A methionine sits amid leucines and a valine on a helical face of GrpE, the nucleotide exchange factor from the Bacillus cereus group. Beside this greasy stretch lie strands bearing a tyrosine, an isoleucine and arginines. A helical minibinder of 78 residues is modelled against both surfaces.

Target sequence, possibly a single domain: FDNFERAMQVEATDEQTKSLLQGMEMVHRQLLEALTKEGVEVIGAVGKQFDPNEHQAIMQVEDSEFESNAVVEEFQKGYKLKDRVIRPSMVKVNQ

Starting binder: SREIYEVFEPVLFKFADLVALLIAVRNGSDYADAAREARERAREFVEDHRGASVAEMAEGIRALRRRVEEFIREPSNQ

A model of the two together, with the target as the first chain:
């Protein structure tokens, strides 16, 4: 019964973990919906020219396959409300 | 195998960032200040549940979800 008790404990753990993750995913969607309702937009990053008003360059590269001053990677999403940048995107920029 | 708080830690910090964003937008407050406080709350949660039983973690997460859901439902300032 030590093995039986361990098996039940493992099963309960997995079930609780699944339920919690599903609930957090629902809240995550609710948060995004609330932000959209307030008018918040995601700042476009990869594929755009670097804009210091919308992006914060935290890494730079020199890669001839990309345009100069292009955003080549996004490390963290940025958000804006109308013309106000709430948080810039954190990006890697090609020199 | 991973501890249960290690599964939820990255999710908690994602929540902290989004909650801070919603606070900043609704209250017109500074995002950096809101993010600092929300991330501090997330760190406190992780510390409080380090080594916690699965049942204790589940209870803590359910309470946290309820508070976030209540905040989402609050009327926004125009």
């Amino acid at each position: 019964f030590d093995n039986f008790e361990r098996a039940m404990q493992v099963e309960a753990t997995d079930e609780q973990t699944k339920s919690l993750l599903q609930g957090m995913e629902m809240v995550h969607r609710q948060l995004l919906e609330a932000l959209t309702k307030e008018g918040v937009e995601v700042i476009g990053a990869v594929g755009k020219q670097f804009d210091p008003n919308e992006h914060q360059a935290i890494m730079q590269v020199e890669d001839s396959e990309f345009e100069s001053n292009a955003v080549v990677e996004e490390f963290q999403k940025g958000y804006k409300l109308k013309d106000r940048v709430i948080r810039p995107s954190m990006v890697k920029v090609n020199q | 195998s991973r501890e249960i708080y290690e599964v939820f830690e990255p999710v908690l910090f994602k929540f902290a960032d989004l909650v801070a964003l919603l606070i900043a937008v609704r209250n017109g407050s500074d995002y950096a200040d809101a993010a600092r406080e929300a991330r501090e709350r997330a760190r406190e949660f992780v510390e409080d549940h380090r080594g916690a039983s699965v049942a204790e973690m589940a209870e803590g997460i359910r309470a946290l979800r309820r508070r976030v859901e209540e905040f989402i439902r609050e009327p926004s300032n125009q």

Every structure here is a model, and every verdict on binding is a prediction drawn from it, with nothing measured. Each candidate makes replacements in the incumbent, the best binder so far, and these carry forward only if it becomes the new incumbent.

Problem. Binder Phe15 lies against target Met24, Val27 and His28, while binder Tyr31 touches target Ile86 and hydrogen-bonds to Arg87. What follows from tyrosine in place of Phe15 and histidine in place of Tyr31?

Solution. Predicted affinity is lower. Tyr15 adds a hydrogen bond to the target's Met24 backbone, but His31 makes none to Arg87. Either that loss or the cost of burying a hydroxyl could be responsible.

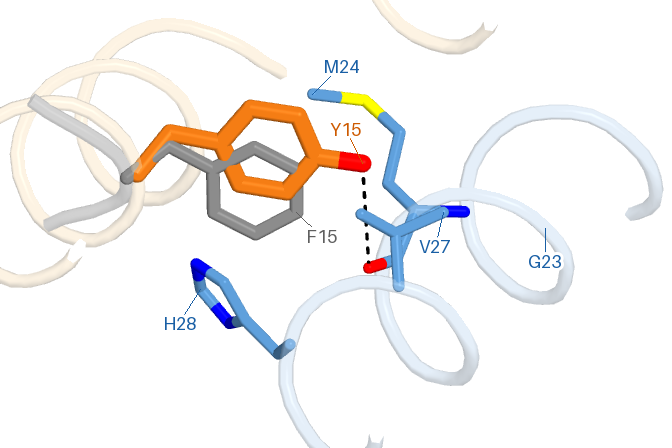
Tyrosine in place of Phe15 near target Met24, Val27 and His28, with the old side chain gray, the new one orange and target residues blue. The close-ups each come from a single predicted structure, whose polar contacts are dashed; the description keeps to bonds found in a majority of the models.

Problem. Binder Leu22 meets target Ala34 and Leu35, and the loop residue Ser76 hydrogen-bonds to target Glu38. How do valine in place of Leu22 and aspartate in place of Ser76 fare?

Solution. Predicted affinity hardly moves. Val22 retains only Leu35, and Asp76 has no lasting partner. New backbone hydrogen bonds to target Arg84 may compensate.

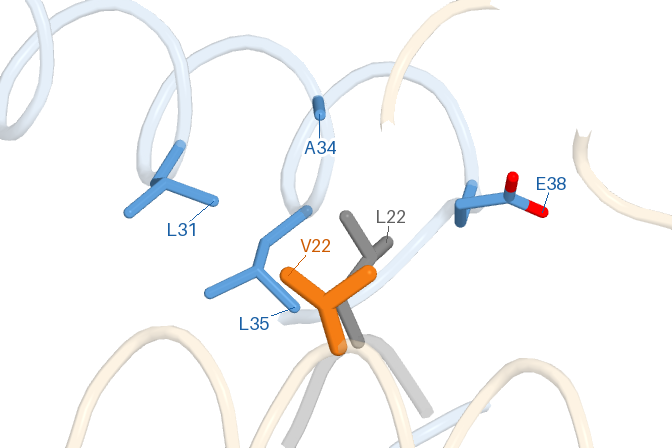
Valine in place of Leu22, with target Leu31, Ala34, Leu35 and Glu38.

Problem. On the binder's third helix, Ala58 rests against target Leu20, which Arg62 only grazes. What about leucine in place of Ala58 and lysine in place of Arg62?

Solution. The candidate is level with the incumbent in predicted affinity. Leu58 additionally reaches target Gln16 and Ser19, while Lys62 finds no steady contact. There seems to be room for bulk here, but little reward.

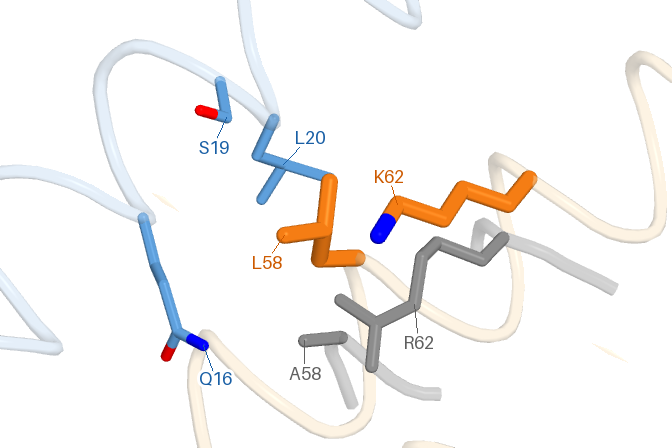
Leucine in place of Ala58 and lysine in place of Arg62, with target Gln16, Ser19 and Leu20.

Problem. Binder Leu12 brushes target Met24, and Leu18 nestles among target His28, Leu31 and Leu32. What happens with asparagine in place of Leu12 and isoleucine in place of Leu18?

Solution. The result is lower predicted affinity. Both new residues keep the old partners, yet binder Phe8 loses target Thr17, Leu20 and Leu21. Asparagine and isoleucine both favor helices less than leucine does, so either might unsettle the first helix.

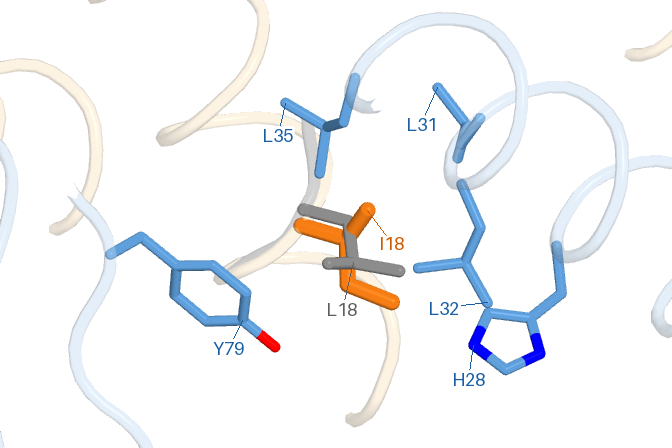
Isoleucine in place of Leu18, with target His28, Leu31 and Leu32.

Problem. In the third helix, binder Ile61 touches target Leu20 and Met24, and Arg65 lies along target Gly23, Met24 and Val27. What comes of methionine in place of Ile61 and glutamine in place of Arg65?

Solution. Predicted affinity is higher, and this candidate becomes the incumbent. Met61 adds target Gly23, while Gln65 lies against Met26 and Val27 and hydrogen-bonds to Gln30. Binder Ile4 also settles onto target Thr17, Leu20 and Leu21. Flexible methionine plausibly fills the hollow that a glycine leaves, though the two replacements cannot be credited separately.

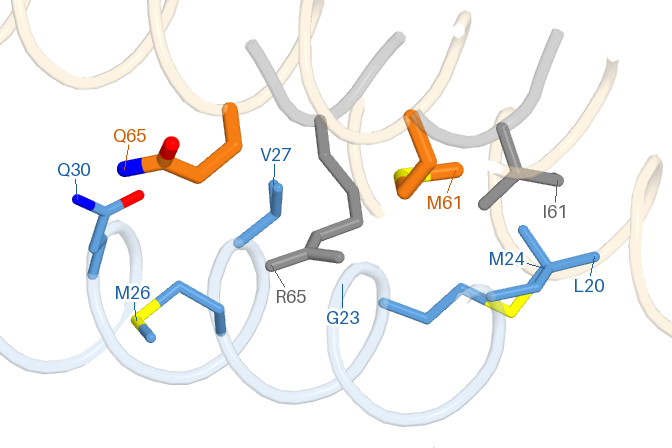
Methionine in place of Ile61 and glutamine in place of Arg65, with target Leu20, Gly23, Met24, Met26, Val27 and Gln30.

Problem. Binder Leu21 sits among target Leu35, Tyr79 and Ile86, and Ala55 touches target Gln16. How does the binder respond to glycine in place of Leu21 and lysine in place of Ala55?

Solution. Predicted affinity is far lower, and the model yields no trustworthy arrangement of the complex. Glycine is the likelier cause, since it would empty a hydrophobic pocket between the target's helix and strands while loosening the binder's own helix.

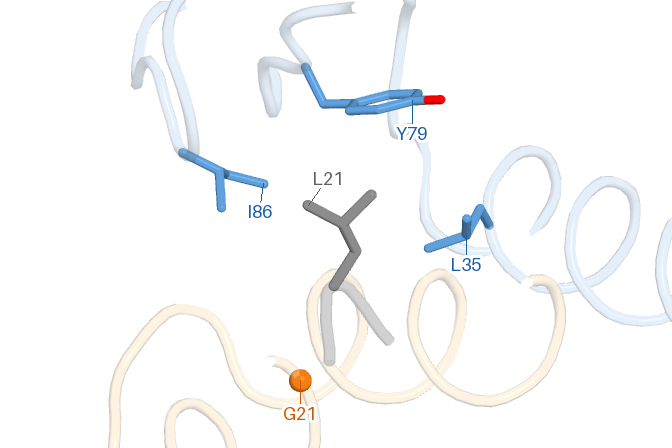
Glycine in place of Leu21, laid onto the earlier design's pose, with target Leu35, Tyr79 and Ile86.

Problem. Binder Val11 contacts target Phe4 and Met24, and Ala58 meets target Leu20. What is the effect of alanine in place of Val11 and proline in place of Ala58?

Solution. This pair leaves predicted affinity much lower. Ala11 loses Phe4, and Pro58 trades Leu20 for Gln16. Proline lacks the backbone hydrogen a helix needs and may distort the third helix, although the thinner packing at position 11 could also contribute.

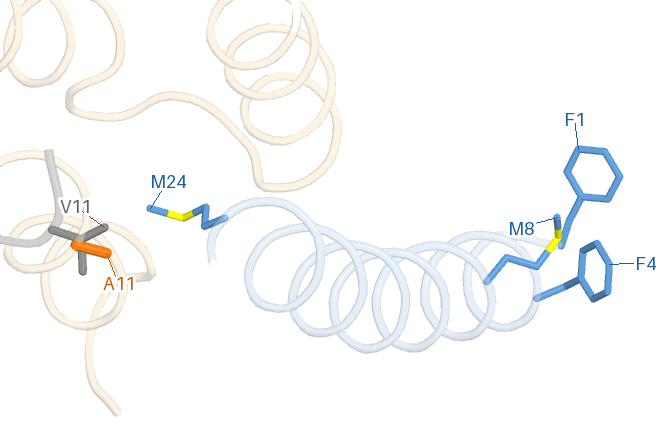
Alanine in place of Val11, with target Phe4, Met8 and Met24.

Problem. Binder Lys14 forms a salt bridge and a hydrogen bond with target Asp2, and Arg26 leans on target Glu38. Where do arginine in place of Lys14 and glutamine in place of Arg26 lead?

Solution. Predicted affinity stays about the same. Arg14 keeps the bridge and hydrogen-bonds to target Tyr79, but approaches the like charge of Arg87. Gln26 hydrogen-bonds to Glu38. The gains and costs may cancel.

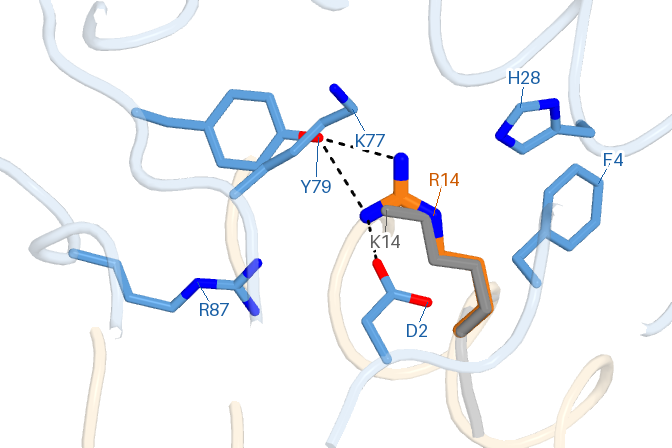
Arginine in place of Lys14, with target Asp2, Phe4, Tyr79 and Arg87.

Problem. Binder Phe15 now spans target Phe4, Met24, Val27, His28 and Leu31, while Gln65 hydrogen-bonds to target Gln30. What do methionine in place of Phe15 and glutamate in place of Gln65 do?

Solution. Little changes in predicted affinity. Met15 keeps only Val27, and Glu65 touches target Gly23 and Val27 without the hydrogen bond. Binder Phe8 and Leu18 regain contacts, which may absorb the losses.

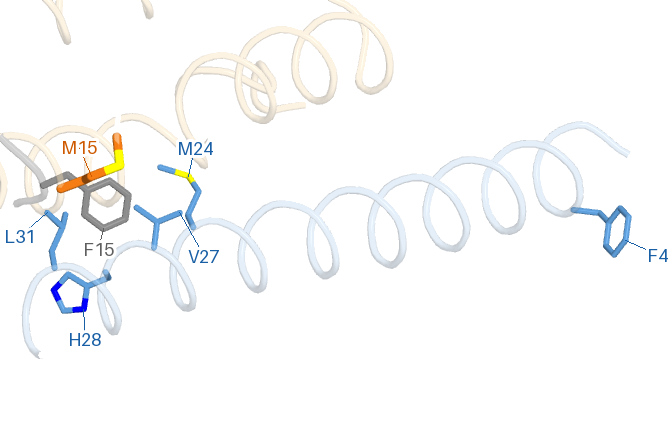
Methionine in place of Phe15, with target Phe4, Met24, Val27, His28 and Leu31.

Problem. Binder Val7 touches target Val10, and Val54 meets target Gln16 and Thr17. How do leucine in place of Val7 and threonine in place of Val54 compare?

Solution. They give similar predicted affinity. Leu7 shifts to target Arg6 and Ala7. Thr54 keeps its partners, presumably because threonine resembles valine in shape and those neighbors are polar.

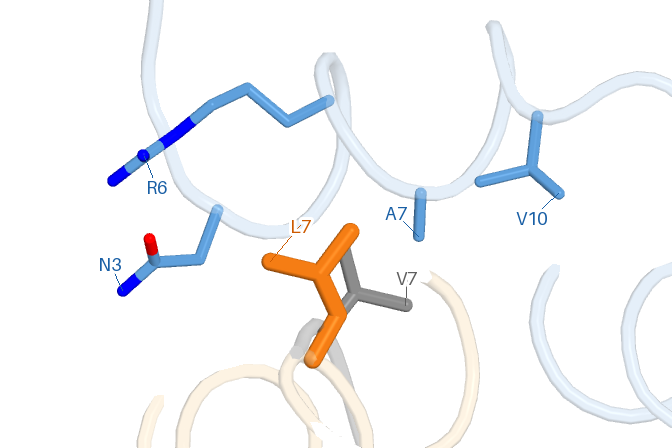
Leucine in place of Val7, with target Arg6, Ala7 and Val10.

Problem. Binder Phe15 covers the patch around target Met24 and Val27, and Leu22 lies against target Ala34 and Leu35. What results from tyrosine in place of Phe15 and lysine in place of Leu22?

Solution. Predicted affinity is lower by a wide margin. Tyr15 again bonds to the target's Met24 backbone, but loses Phe4 and Leu31. Lys22 gives up its hydrophobic contacts for a salt bridge with target Glu38. Both bring polar groups onto greasy surface, which probably costs more than the new bonds repay. Tyr15 has now appeared in two weaker predictions, though never alone.

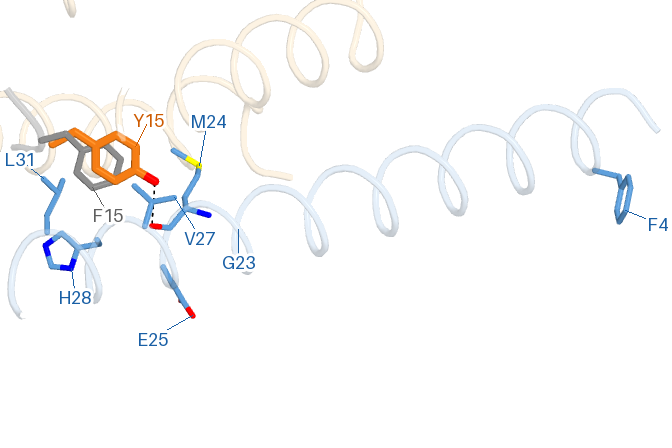
Tyrosine in place of Phe15, with target Phe4, Met24, Val27, His28 and Leu31.

Problem. Binder Arg2 shares a backbone hydrogen bond with target Gln9, and Ile72 touches target Gln30 and Ala34. What of glutamine in place of Arg2 and leucine in place of Ile72?

Solution. Predicted affinity is essentially unchanged. Gln2 has no regular partner, and Leu72 preserves the old contacts. The bond at the binder's tip appears dispensable.

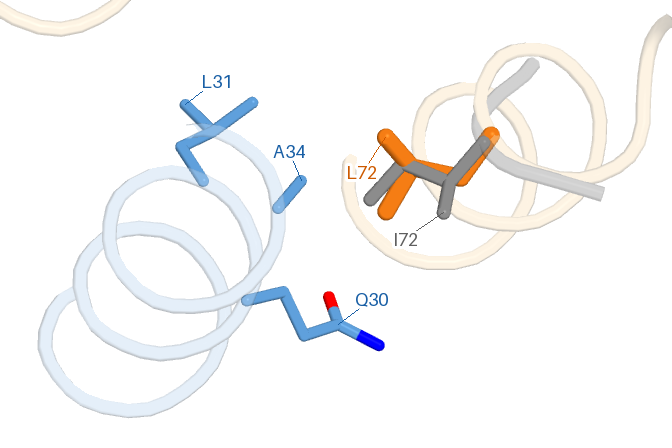
Leucine in place of Ile72, with target Gln30, Leu31 and Ala34.

Problem. Binder Leu21 occupies the pocket of target Leu35, Tyr79 and Ile86, and one turn along, Val25 touches target Glu38, Val40 and Ile86. What follows from isoleucine in place of Leu21 and alanine in place of Val25?

Solution. Higher predicted affinity makes this the new incumbent. Ile21 keeps the pocket filled, while Ala25 sheds valine's contacts and makes a backbone hydrogen bond to target Arg84. The smaller side chain may let the helix end approach the strand more closely, but neither replacement is tested alone.

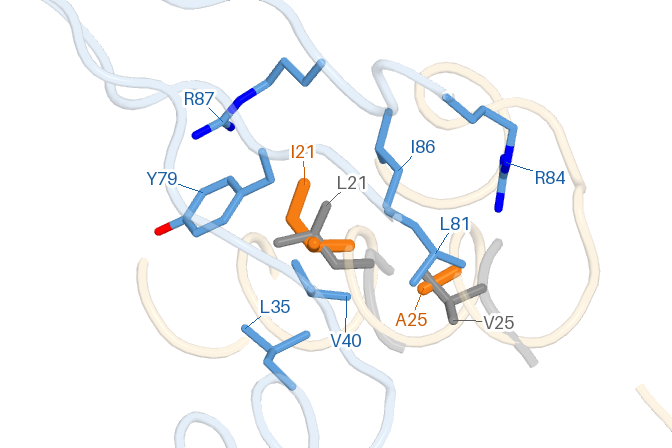
Isoleucine in place of Leu21 and alanine in place of Val25, with target Leu35, Val40, Tyr79, Arg84 and Ile86.

Problem. In the binder's loops, Ser29 skims target Arg84 and Pro75 has no steady partner. What happens with glutamine in place of Ser29 and lysine in place of Pro75?

Solution. No real difference emerges in predicted affinity. Gln29 makes a backbone hydrogen bond to Arg84, and Lys75 stays unengaged. Both side chains probably face mostly water.

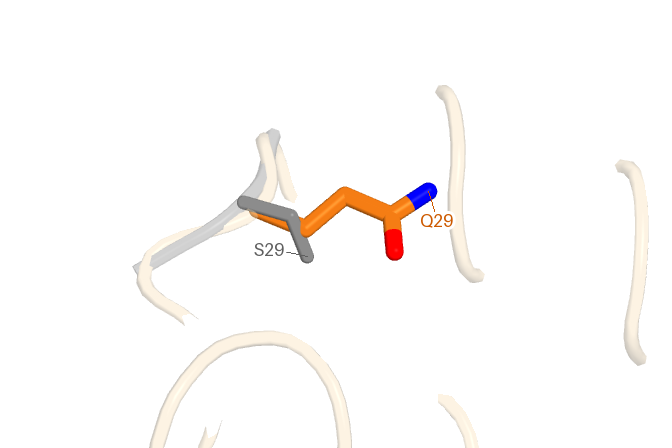
Glutamine in place of Ser29, with no target residue close enough to draw.

Problem. Binder Ala55 touches target Gln16, and Ala58 meets target Ser19 and Leu20. How do lysine in place of Ala55 and glycine in place of Ala58 fare?

Solution. Predicted affinity holds steady, although Lys55 only brushes Gln16 and Gly58 only brushes Leu20. Tolerance of Lys55 here strengthens the inference that Gly21 caused the earlier collapse.

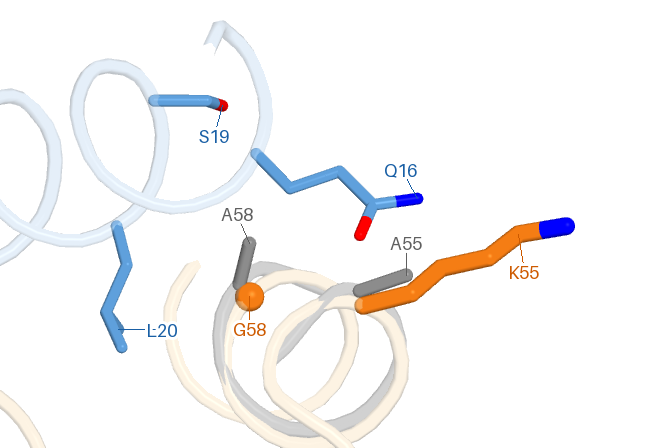
Lysine in place of Ala55 and glycine in place of Ala58, with target Gln16, Ser19 and Leu20.

Problem. Binder Phe15 reaches from target Phe4 across to Leu31, and Gln65 contacts target Met26, Val27 and Gln30. What comes of leucine in place of Phe15 and arginine in place of Gln65?

Solution. Candidate and incumbent are comparable in predicted affinity. Leu15 retains target Val27, His28 and Leu31, suggesting that a nonpolar side chain suffices without a ring. Arg65 loses Gln30, hinting that Met61 mattered more than Gln65 in their joint gain.

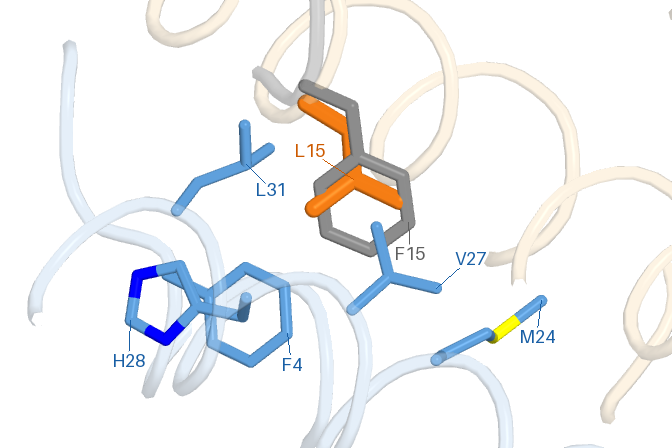
Leucine in place of Phe15, with target Phe4, Met24, Val27, His28 and Leu31.

Problem. Binder Val7 rests on target Val10, which binder Glu3 just grazes. What is the effect of glutamine in place of Glu3 and lysine in place of Val7?

Solution. Predicted affinity is much as before. Neither new residue holds on to the target, so these positions apparently contribute little.

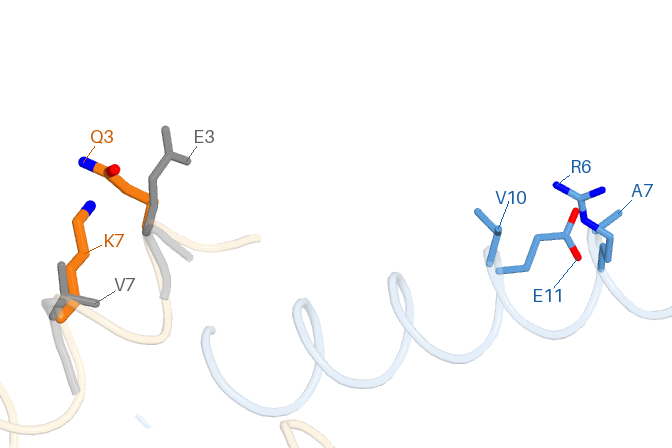
Glutamine in place of Glu3 and lysine in place of Val7, with target Arg6, Ala7, Val10 and Glu11.

Problem. Binder Lys14 and Arg26 form salt bridges with target Asp2 and Glu38, respectively. Where do aspartate in place of Lys14 and methionine in place of Arg26 lead?

Solution. Predicted affinity barely shifts. Asp14 sits near the like charge of Asp2 but hydrogen-bonds to target Asn3 and the Phe4 backbone, while Met26 still leans on Glu38. Water probably screens these bridges, making them easy to replace.

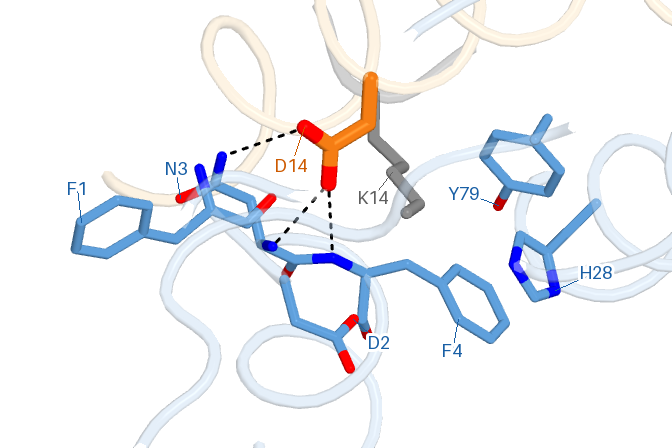
Aspartate in place of Lys14, with target Asp2, Asn3 and Phe4.

Problem. Binder Gly28, in a loop, lightly touches target Arg84, as Glu69 in the third helix does target Gln30. What about tryptophan in place of Gly28 and phenylalanine in place of Glu69?

Solution. Predicted affinity remains about level. Trp28 makes no lasting contact and Phe69 merely skims Gln30, presumably because neither ring has a pocket to enter.

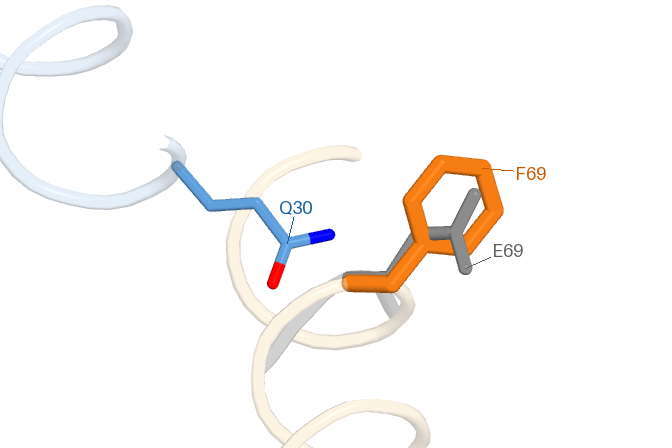
Phenylalanine in place of Glu69, with target Gln30.

The best design overall carries Ile21, Ala25, Met61 and Gln65. Its interface is confidently modelled, and its predicted affinity is far higher than that of the starting binder.

Final binder: SREIYEVFEPVLFKFADLVAILIAARNGSDYADAAREARERAREFVEDHRGASVAEMAEGMRALQRRVEEFIREPSNQ

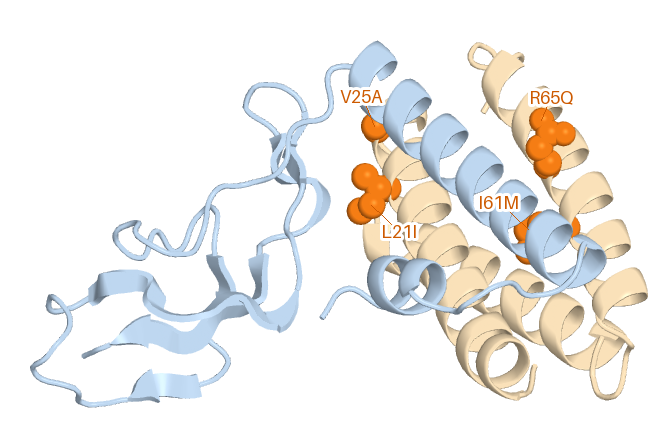
The whole final complex, with the target pale blue, the binder pale orange and side chains that differ from the start as orange spheres.

The predictions favor continuous nonpolar cover along the target's helix. Binder Ile4, Phe8, Val11 and Met61 cover the region of target Leu20 and Met24, and binder Phe15, Leu18 and Leu22 continue past target Val27 and Leu31 to Leu35. Position 15 also accepts leucine or methionine, and position 22 valine. Position 21 appears to need a substantial aliphatic side chain for the pocket of target Leu35, Tyr79 and Ile86, with isoleucine there beside a small alanine at 25 the favored pairing. Binder Tyr31 and Gln65 add hydrogen bonds to target Arg87 and Gln30, though the latter seems optional.

Binder positions 3, 7, 14 and 26 and the loop positions tried are permissive, and neither extra bulk nor altered charge there raises predicted affinity. With the caution that every replacement comes in a pair, the predictions argue against glycine at 21, proline at 58 together with alanine at 11, asparagine at 12 together with isoleucine at 18, and polar groups such as Tyr15 or Lys22 on the hydrophobic face.